Side-chain swaps in an antibody Fv against RelE

The target is RelE, the mRNA-degrading endonuclease of the RelBE toxin-antitoxin system.

Target sequence: MSDAFELGTAPPARRAISERLPPDIAAAAVEFITGPLLANPHRVGKALTEELTGVYSARLATNWRILYEIDEINRVVIVLDIRHRSSAYRSR

Starting Fv, numbered sequentially along its heavy (H:) and light (L:) chains: VH: QVQLVQSGAEVKKPGASVKVSCKASGYLSEDSRIHWVRQAPGQGLEWMGWIKPSNGVTNYAQKVQGRVTMTADTSTSTAYMDLRSLRSDDTAVYYCARSEPLGGMDVWGQGTTVTVSS VL: DIVMTQTPLSLSVTPGQPASISCKSSQSVLNDDDMNFLYWYLQKPGQPPQLLIYEASKRASGVPDRFSGSGSGTDFTLKISRVEAEDVGIYYCMQRRQTPSTFGQGTKVEIK

Every structure and binding outcome described here is a computed prediction rather than a measurement.

The first candidate, L:F37Q, leaves predicted affinity about the same. In CDR-L1, L:F37 rests against target L52, while the glutamine variant cannot be placed reliably on the target. The tie suggests that the ring contributes little at this stage, and the starting design remains the current lead.

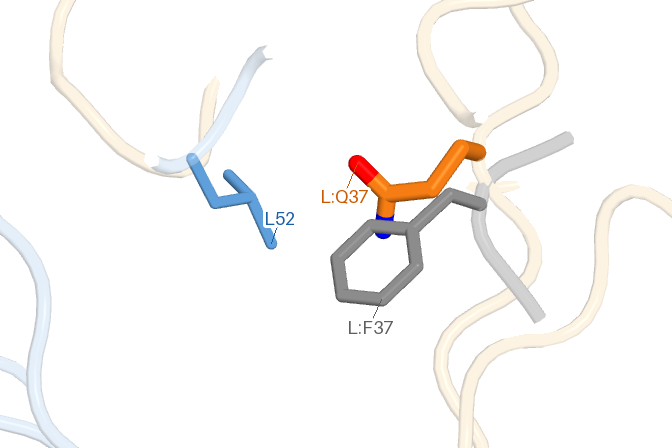
L:F37Q is shown with the old side chain in gray, the new one in orange and target L52 in blue. Dashes in these pictures mark polar contacts in a single prediction; the discussion ignores those that don't recur across predictions.

L:T99Y, in CDR-L3, gives a poorer predicted binder. The threonine hydrogen-bonds through its backbone to target E50 and also bonds to the backbone of E51. No dependable pose emerges for tyrosine, whose bulk may be hard to fit where the chains approach so closely. Threonine stays.

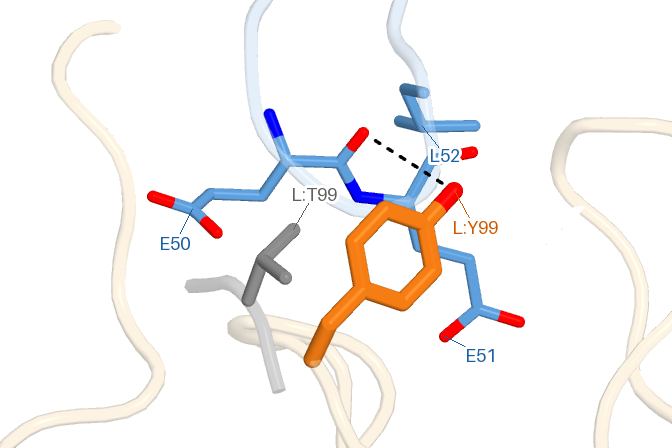
L:T99Y is shown beside target E50, E51 and L52.

In the same loop, L:R96N is expected to reduce affinity. The arginine lies along target E51 and forms a salt bridge with it. The variant's placement is uncertain, but a short, neutral asparagine cannot supply that charge pairing, which probably accounts for the loss. The swap is dropped.

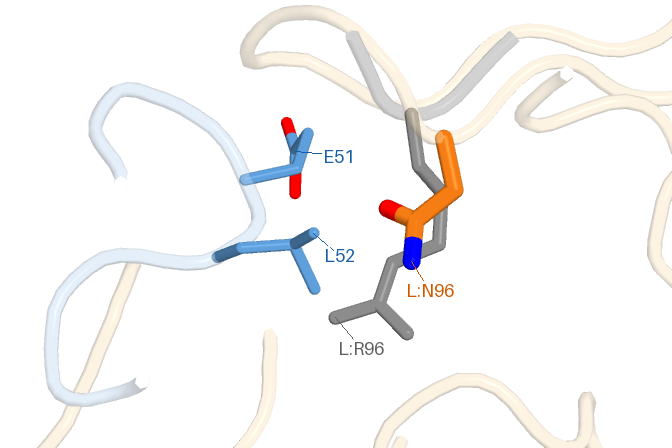
L:R96N appears with target E51 and L52.

The CDR-H2 swap H:K52N also makes a poorer predicted binder than the current lead. The lysine forms a salt bridge with target E69, whereas the asparagine variant has no trustworthy pose. This acidic part of the target seems to favor a positive partner, so lysine is retained.

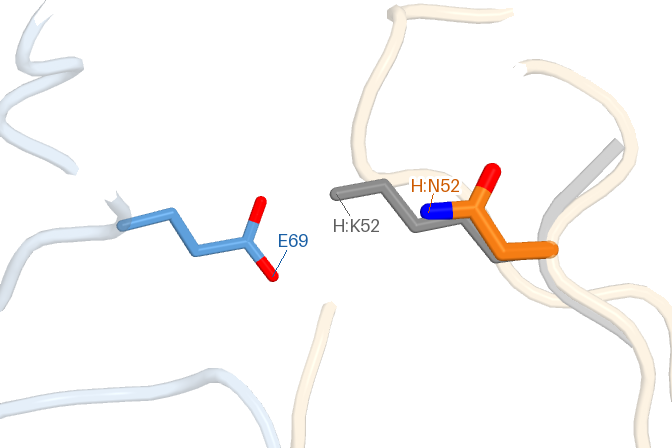
H:K52N is laid onto the earlier design's pose near target E69.

With L:N31F, in CDR-L1, affinity is expected to be greatly enhanced. Asparagine only grazes target L48, but phenylalanine settles against K46, A47 and L48. Their nonpolar surface, including the lysine's hydrocarbon stem, plausibly suits a broad hydrophobic ring.

The whole pose shifts as well. H:W50 meets target T53, H:N55 meets I73, and H:N59 hydrogen-bonds to the E51 backbone. H:E30 escapes the like charge of target D71, while H:P101 loses contact with E69 and L:D33 loses its hydrogen bond to S57. Some of the gain may come from this rearrangement. The candidate becomes the current lead.

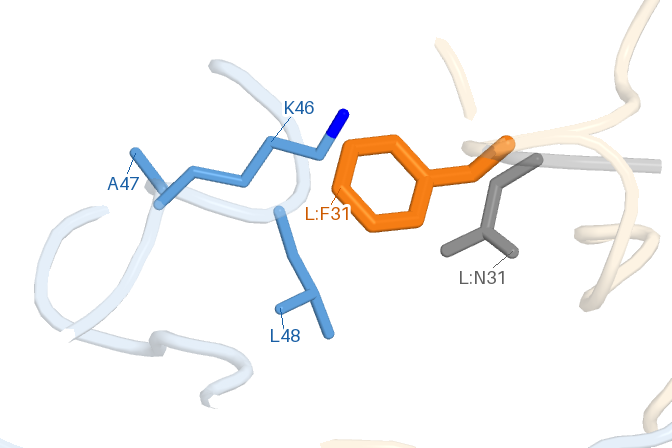
L:N31F is drawn with target K46, A47 and L48.

At the same position, L:F31H yields a far poorer predicted binder. Phenylalanine covers target K46, A47 and L48, and with histidine the complex is no longer modelled with confidence. A smaller, more polar ring appears to be an inadequate substitute on this patch. The current lead stands.

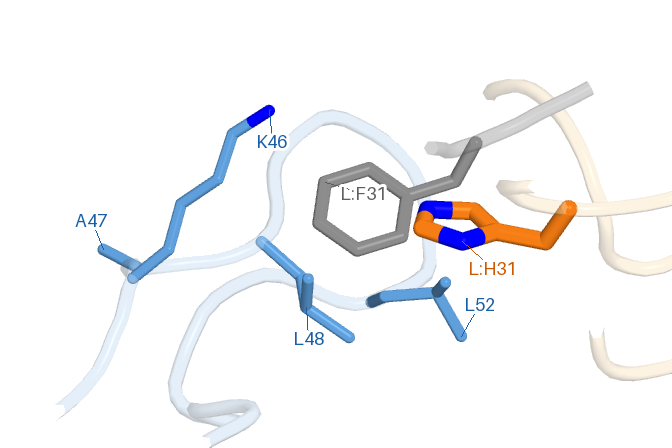
L:F31H is shown among target K46, A47, L48 and L52.

L:R97M, in CDR-L3, is expected to enhance affinity. Both residues touch target T49, but methionine adds a hydrogen bond between its own backbone and that of E50. Since the side chain does not make this bond, its effect is probably indirect: a flexible, uncharged residue may let the loop sit more snugly. The swap joins L:N31F in the current lead.

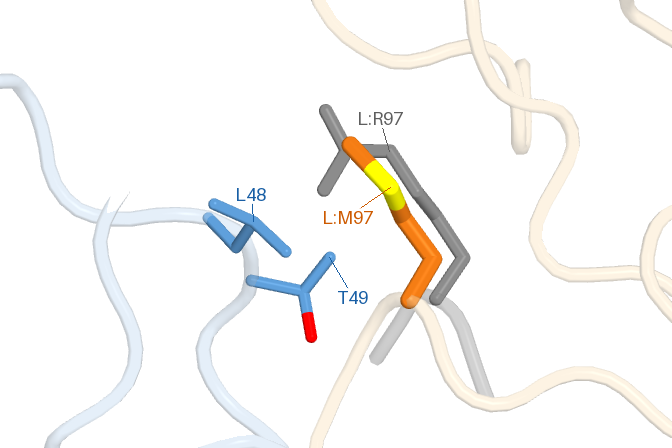
L:R97M appears next to target L48 and T49.

The pair H:L102D + L:M35F is expected to reduce affinity sharply. The CDR-H3 leucine and the CDR-L1 methionine both lean on target L67, and the double variant finds no reliable pose. Aspartate may bring a charge onto a greasy surface, and the rigid phenylalanine may crowd it, but their effects cannot be separated. Neither is kept.

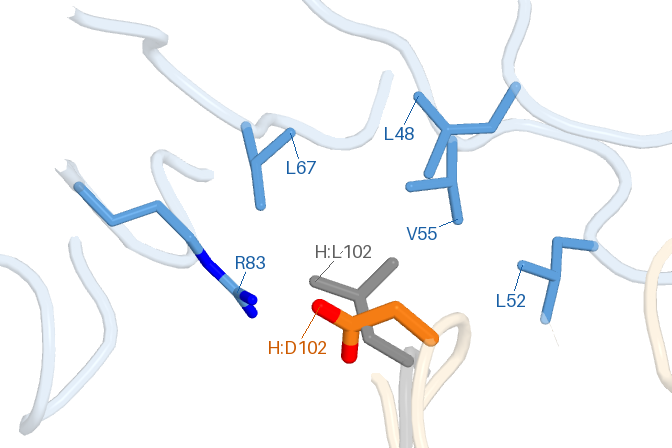
H:L102D is overlaid on the earlier design's pose with target L48, L52, V55, L67 and R83.

H:P101W + L:T99E likewise produces a much poorer predicted binder. In the current lead, the CDR-H3 proline touches target L80, and L:T99 lies against E50, bonding to it through the binder's backbone. The new contacts are uncertain. Tryptophan could be too large, or glutamate could be repelled by target E50 and E51. Both swaps are set aside.

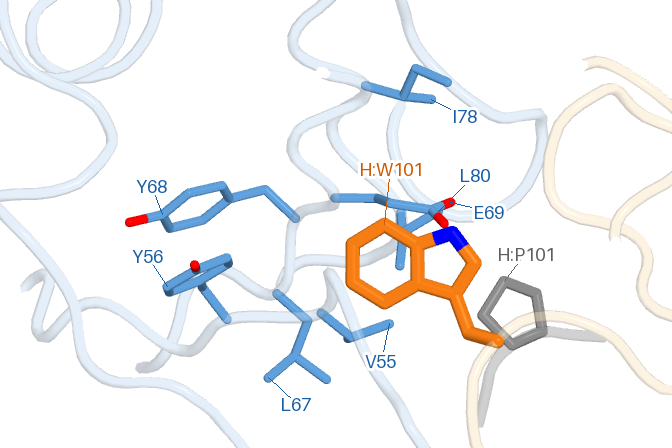
H:P101W is placed on the earlier design's pose among target residues including V55, L67, E69, I78 and L80.

Predicted affinity is essentially unchanged by H:E30I, in CDR-H1. The glutamate has no consistent partner in the current lead, while isoleucine reaches target I78. The added nonpolar contact brings no evident benefit, for reasons the contacts do not reveal, and glutamate stays.

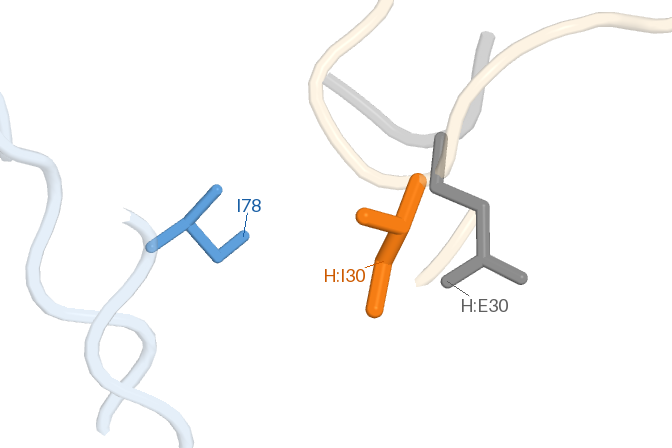
H:E30I is shown beside target I78.

Combining L:F31Y + L:R96H gives a far poorer predicted binder. L:F31 by now contacts target S57 as well as K46, A47 and L48, and L:R96 has a backbone hydrogen bond to T49 alongside its E51 salt bridge. The variant cannot be positioned with confidence. Losing the arginine's charge is a reasonable suspect, given L:R96N, but tyrosine's hydroxyl may also fit badly. The pair is not carried forward.

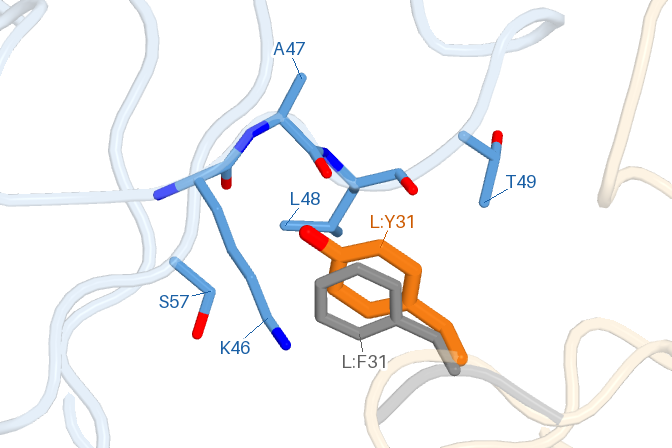
L:F31Y is superimposed on the earlier design's pose with target K46, A47, L48, T49 and S57.

L:D34N, in CDR-L1, is expected to reduce affinity greatly. Aspartate sits against target R85 and hydrogen-bonds to the S86 backbone, whereas asparagine merely brushes R65, H84, R85 and S86. Elsewhere, H:K52 loses a salt bridge to target D71, and L:D32 loses a backbone hydrogen bond to R85. Aspartate and asparagine are nearly the same size, so the negative charge probably helps hold the loop against this basic region. Aspartate is retained.

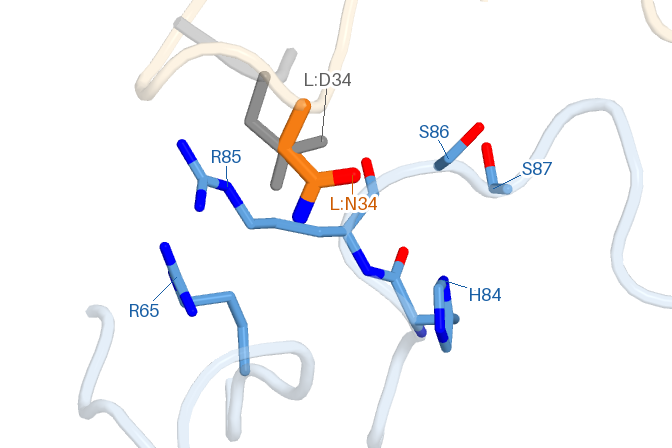
L:D34N is drawn with target R65, H84, R85, S86 and S87.

The candidate carrying H:N55S is about level with the current lead as a predicted binder. This CDR-H2 asparagine hydrogen-bonds to target D71 and touches both D71 and I73. Serine keeps only the I73 contact, but H:S54 gains a backbone hydrogen bond to target N74, and L:R96 reaches target L52. Gains and losses may cancel, and the swap is not adopted.

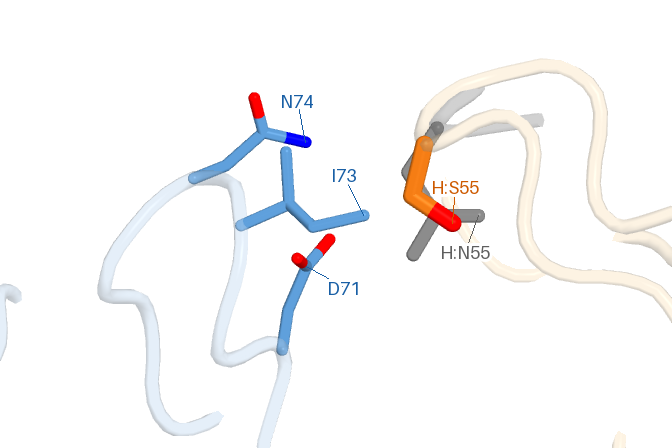
H:N55S appears with target D71, I73 and N74.

A large reduction in affinity is expected from L:D34S + L:S101F. The aspartate engages target R85 and S86, while L:S101, in CDR-L3, only skims E51. No convincing pose is found for the pair. In light of L:D34N, removing the charge could be enough to explain the result, although a bulky phenylalanine may add a penalty of its own. The current lead is unchanged.

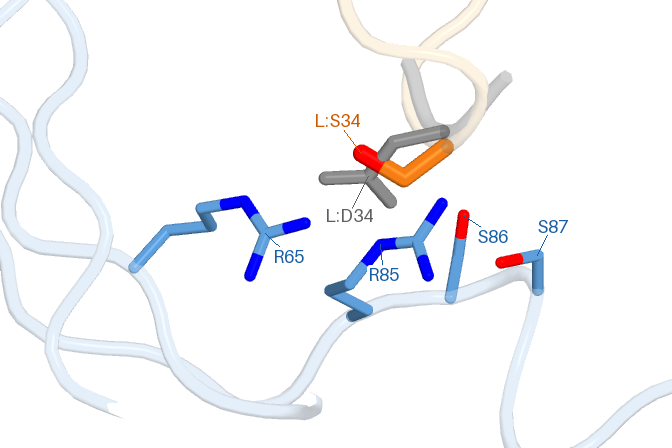
L:D34S is laid onto the earlier design's pose beside target R65, R85, S86 and S87.

H:D31T + L:F31W makes a better predicted binder. In CDR-H1, threonine keeps the aspartate's contact with target L80 and adds I78, nonpolar neighbors that should suit its methyl group better than a carboxylate. In CDR-L1, tryptophan keeps target K46, A47, L48 and S57, extends to T49 and hydrogen-bonds to the A47 backbone. Its indole offers both a wider face and a hydrogen-bond donor.

Beyond the swapped positions, H:E30 meets target I78, the H:S54 backbone bonds to N74, and L:R96 touches target L52, while L:D32 gives up a salt bridge to R65. Neither swap is tested alone, so the credit belongs to the pair, and both enter the current lead.

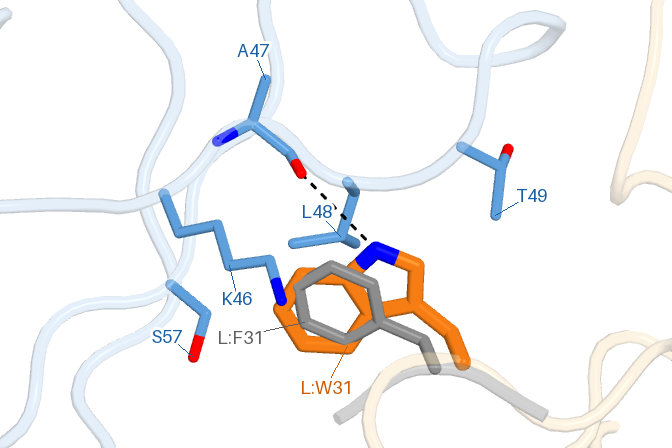
L:F31W is shown with target K46, A47, L48, T49 and S57.

The best design overall differs from the start by H:D31T + L:N31W + L:R97M. It is a far better predicted binder than the starting Fv, and its interface is modelled with confidence.

Final sequence: VH: QVQLVQSGAEVKKPGASVKVSCKASGYLSETSRIHWVRQAPGQGLEWMGWIKPSNGVTNYAQKVQGRVTMTADTSTSTAYMDLRSLRSDDTAVYYCARSEPLGGMDVWGQGTTVTVSS VL: DIVMTQTPLSLSVTPGQPASISCKSSQSVLWDDDMNFLYWYLQKPGQPPQLLIYEASKRASGVPDRFSGSGSGTDFTLKISRVEAEDVGIYYCMQRMQTPSTFGQGTKVEIK

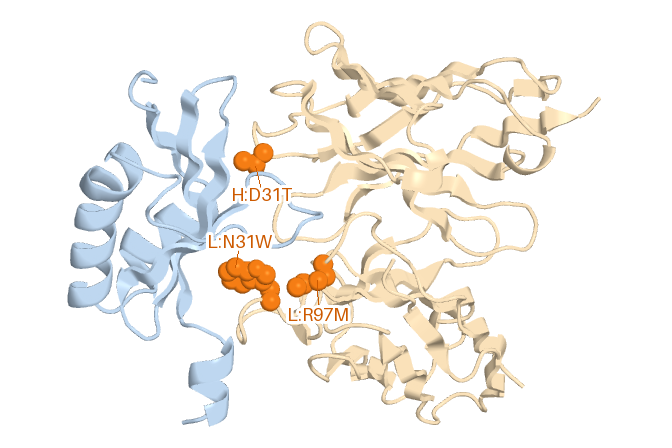
The whole final complex is shown with the target in pale blue, the binder in pale orange and the side chains that differ from the start as orange spheres.

Against RelE, the predictions favor a large, mostly nonpolar aromatic at L:31 to cover the target stretch from K46 to T49. Phenylalanine brings a large gain, and tryptophan together with threonine at H:31 goes further. They also favor methionine over arginine at L:97, and a compact threonine at L:99, where CDR-L3 hydrogen-bonds to target E50.

Around these positions, the predictions favor matched charges: arginine at L:96 for target E51, lysine at H:52 for E69 and D71, and aspartate at L:34 beside R85. The best design also keeps H:P101 against target L80, and H:L102 and L:M35 against target L67, though support for these nonpolar residues comes only from paired swaps. The changes tried at H:30, H:55 and L:37 make little difference. The swaps to avoid, by these predictions, are those that neutralize the matched charges, put a smaller polar residue at L:31, or place a bulky ring at L:99.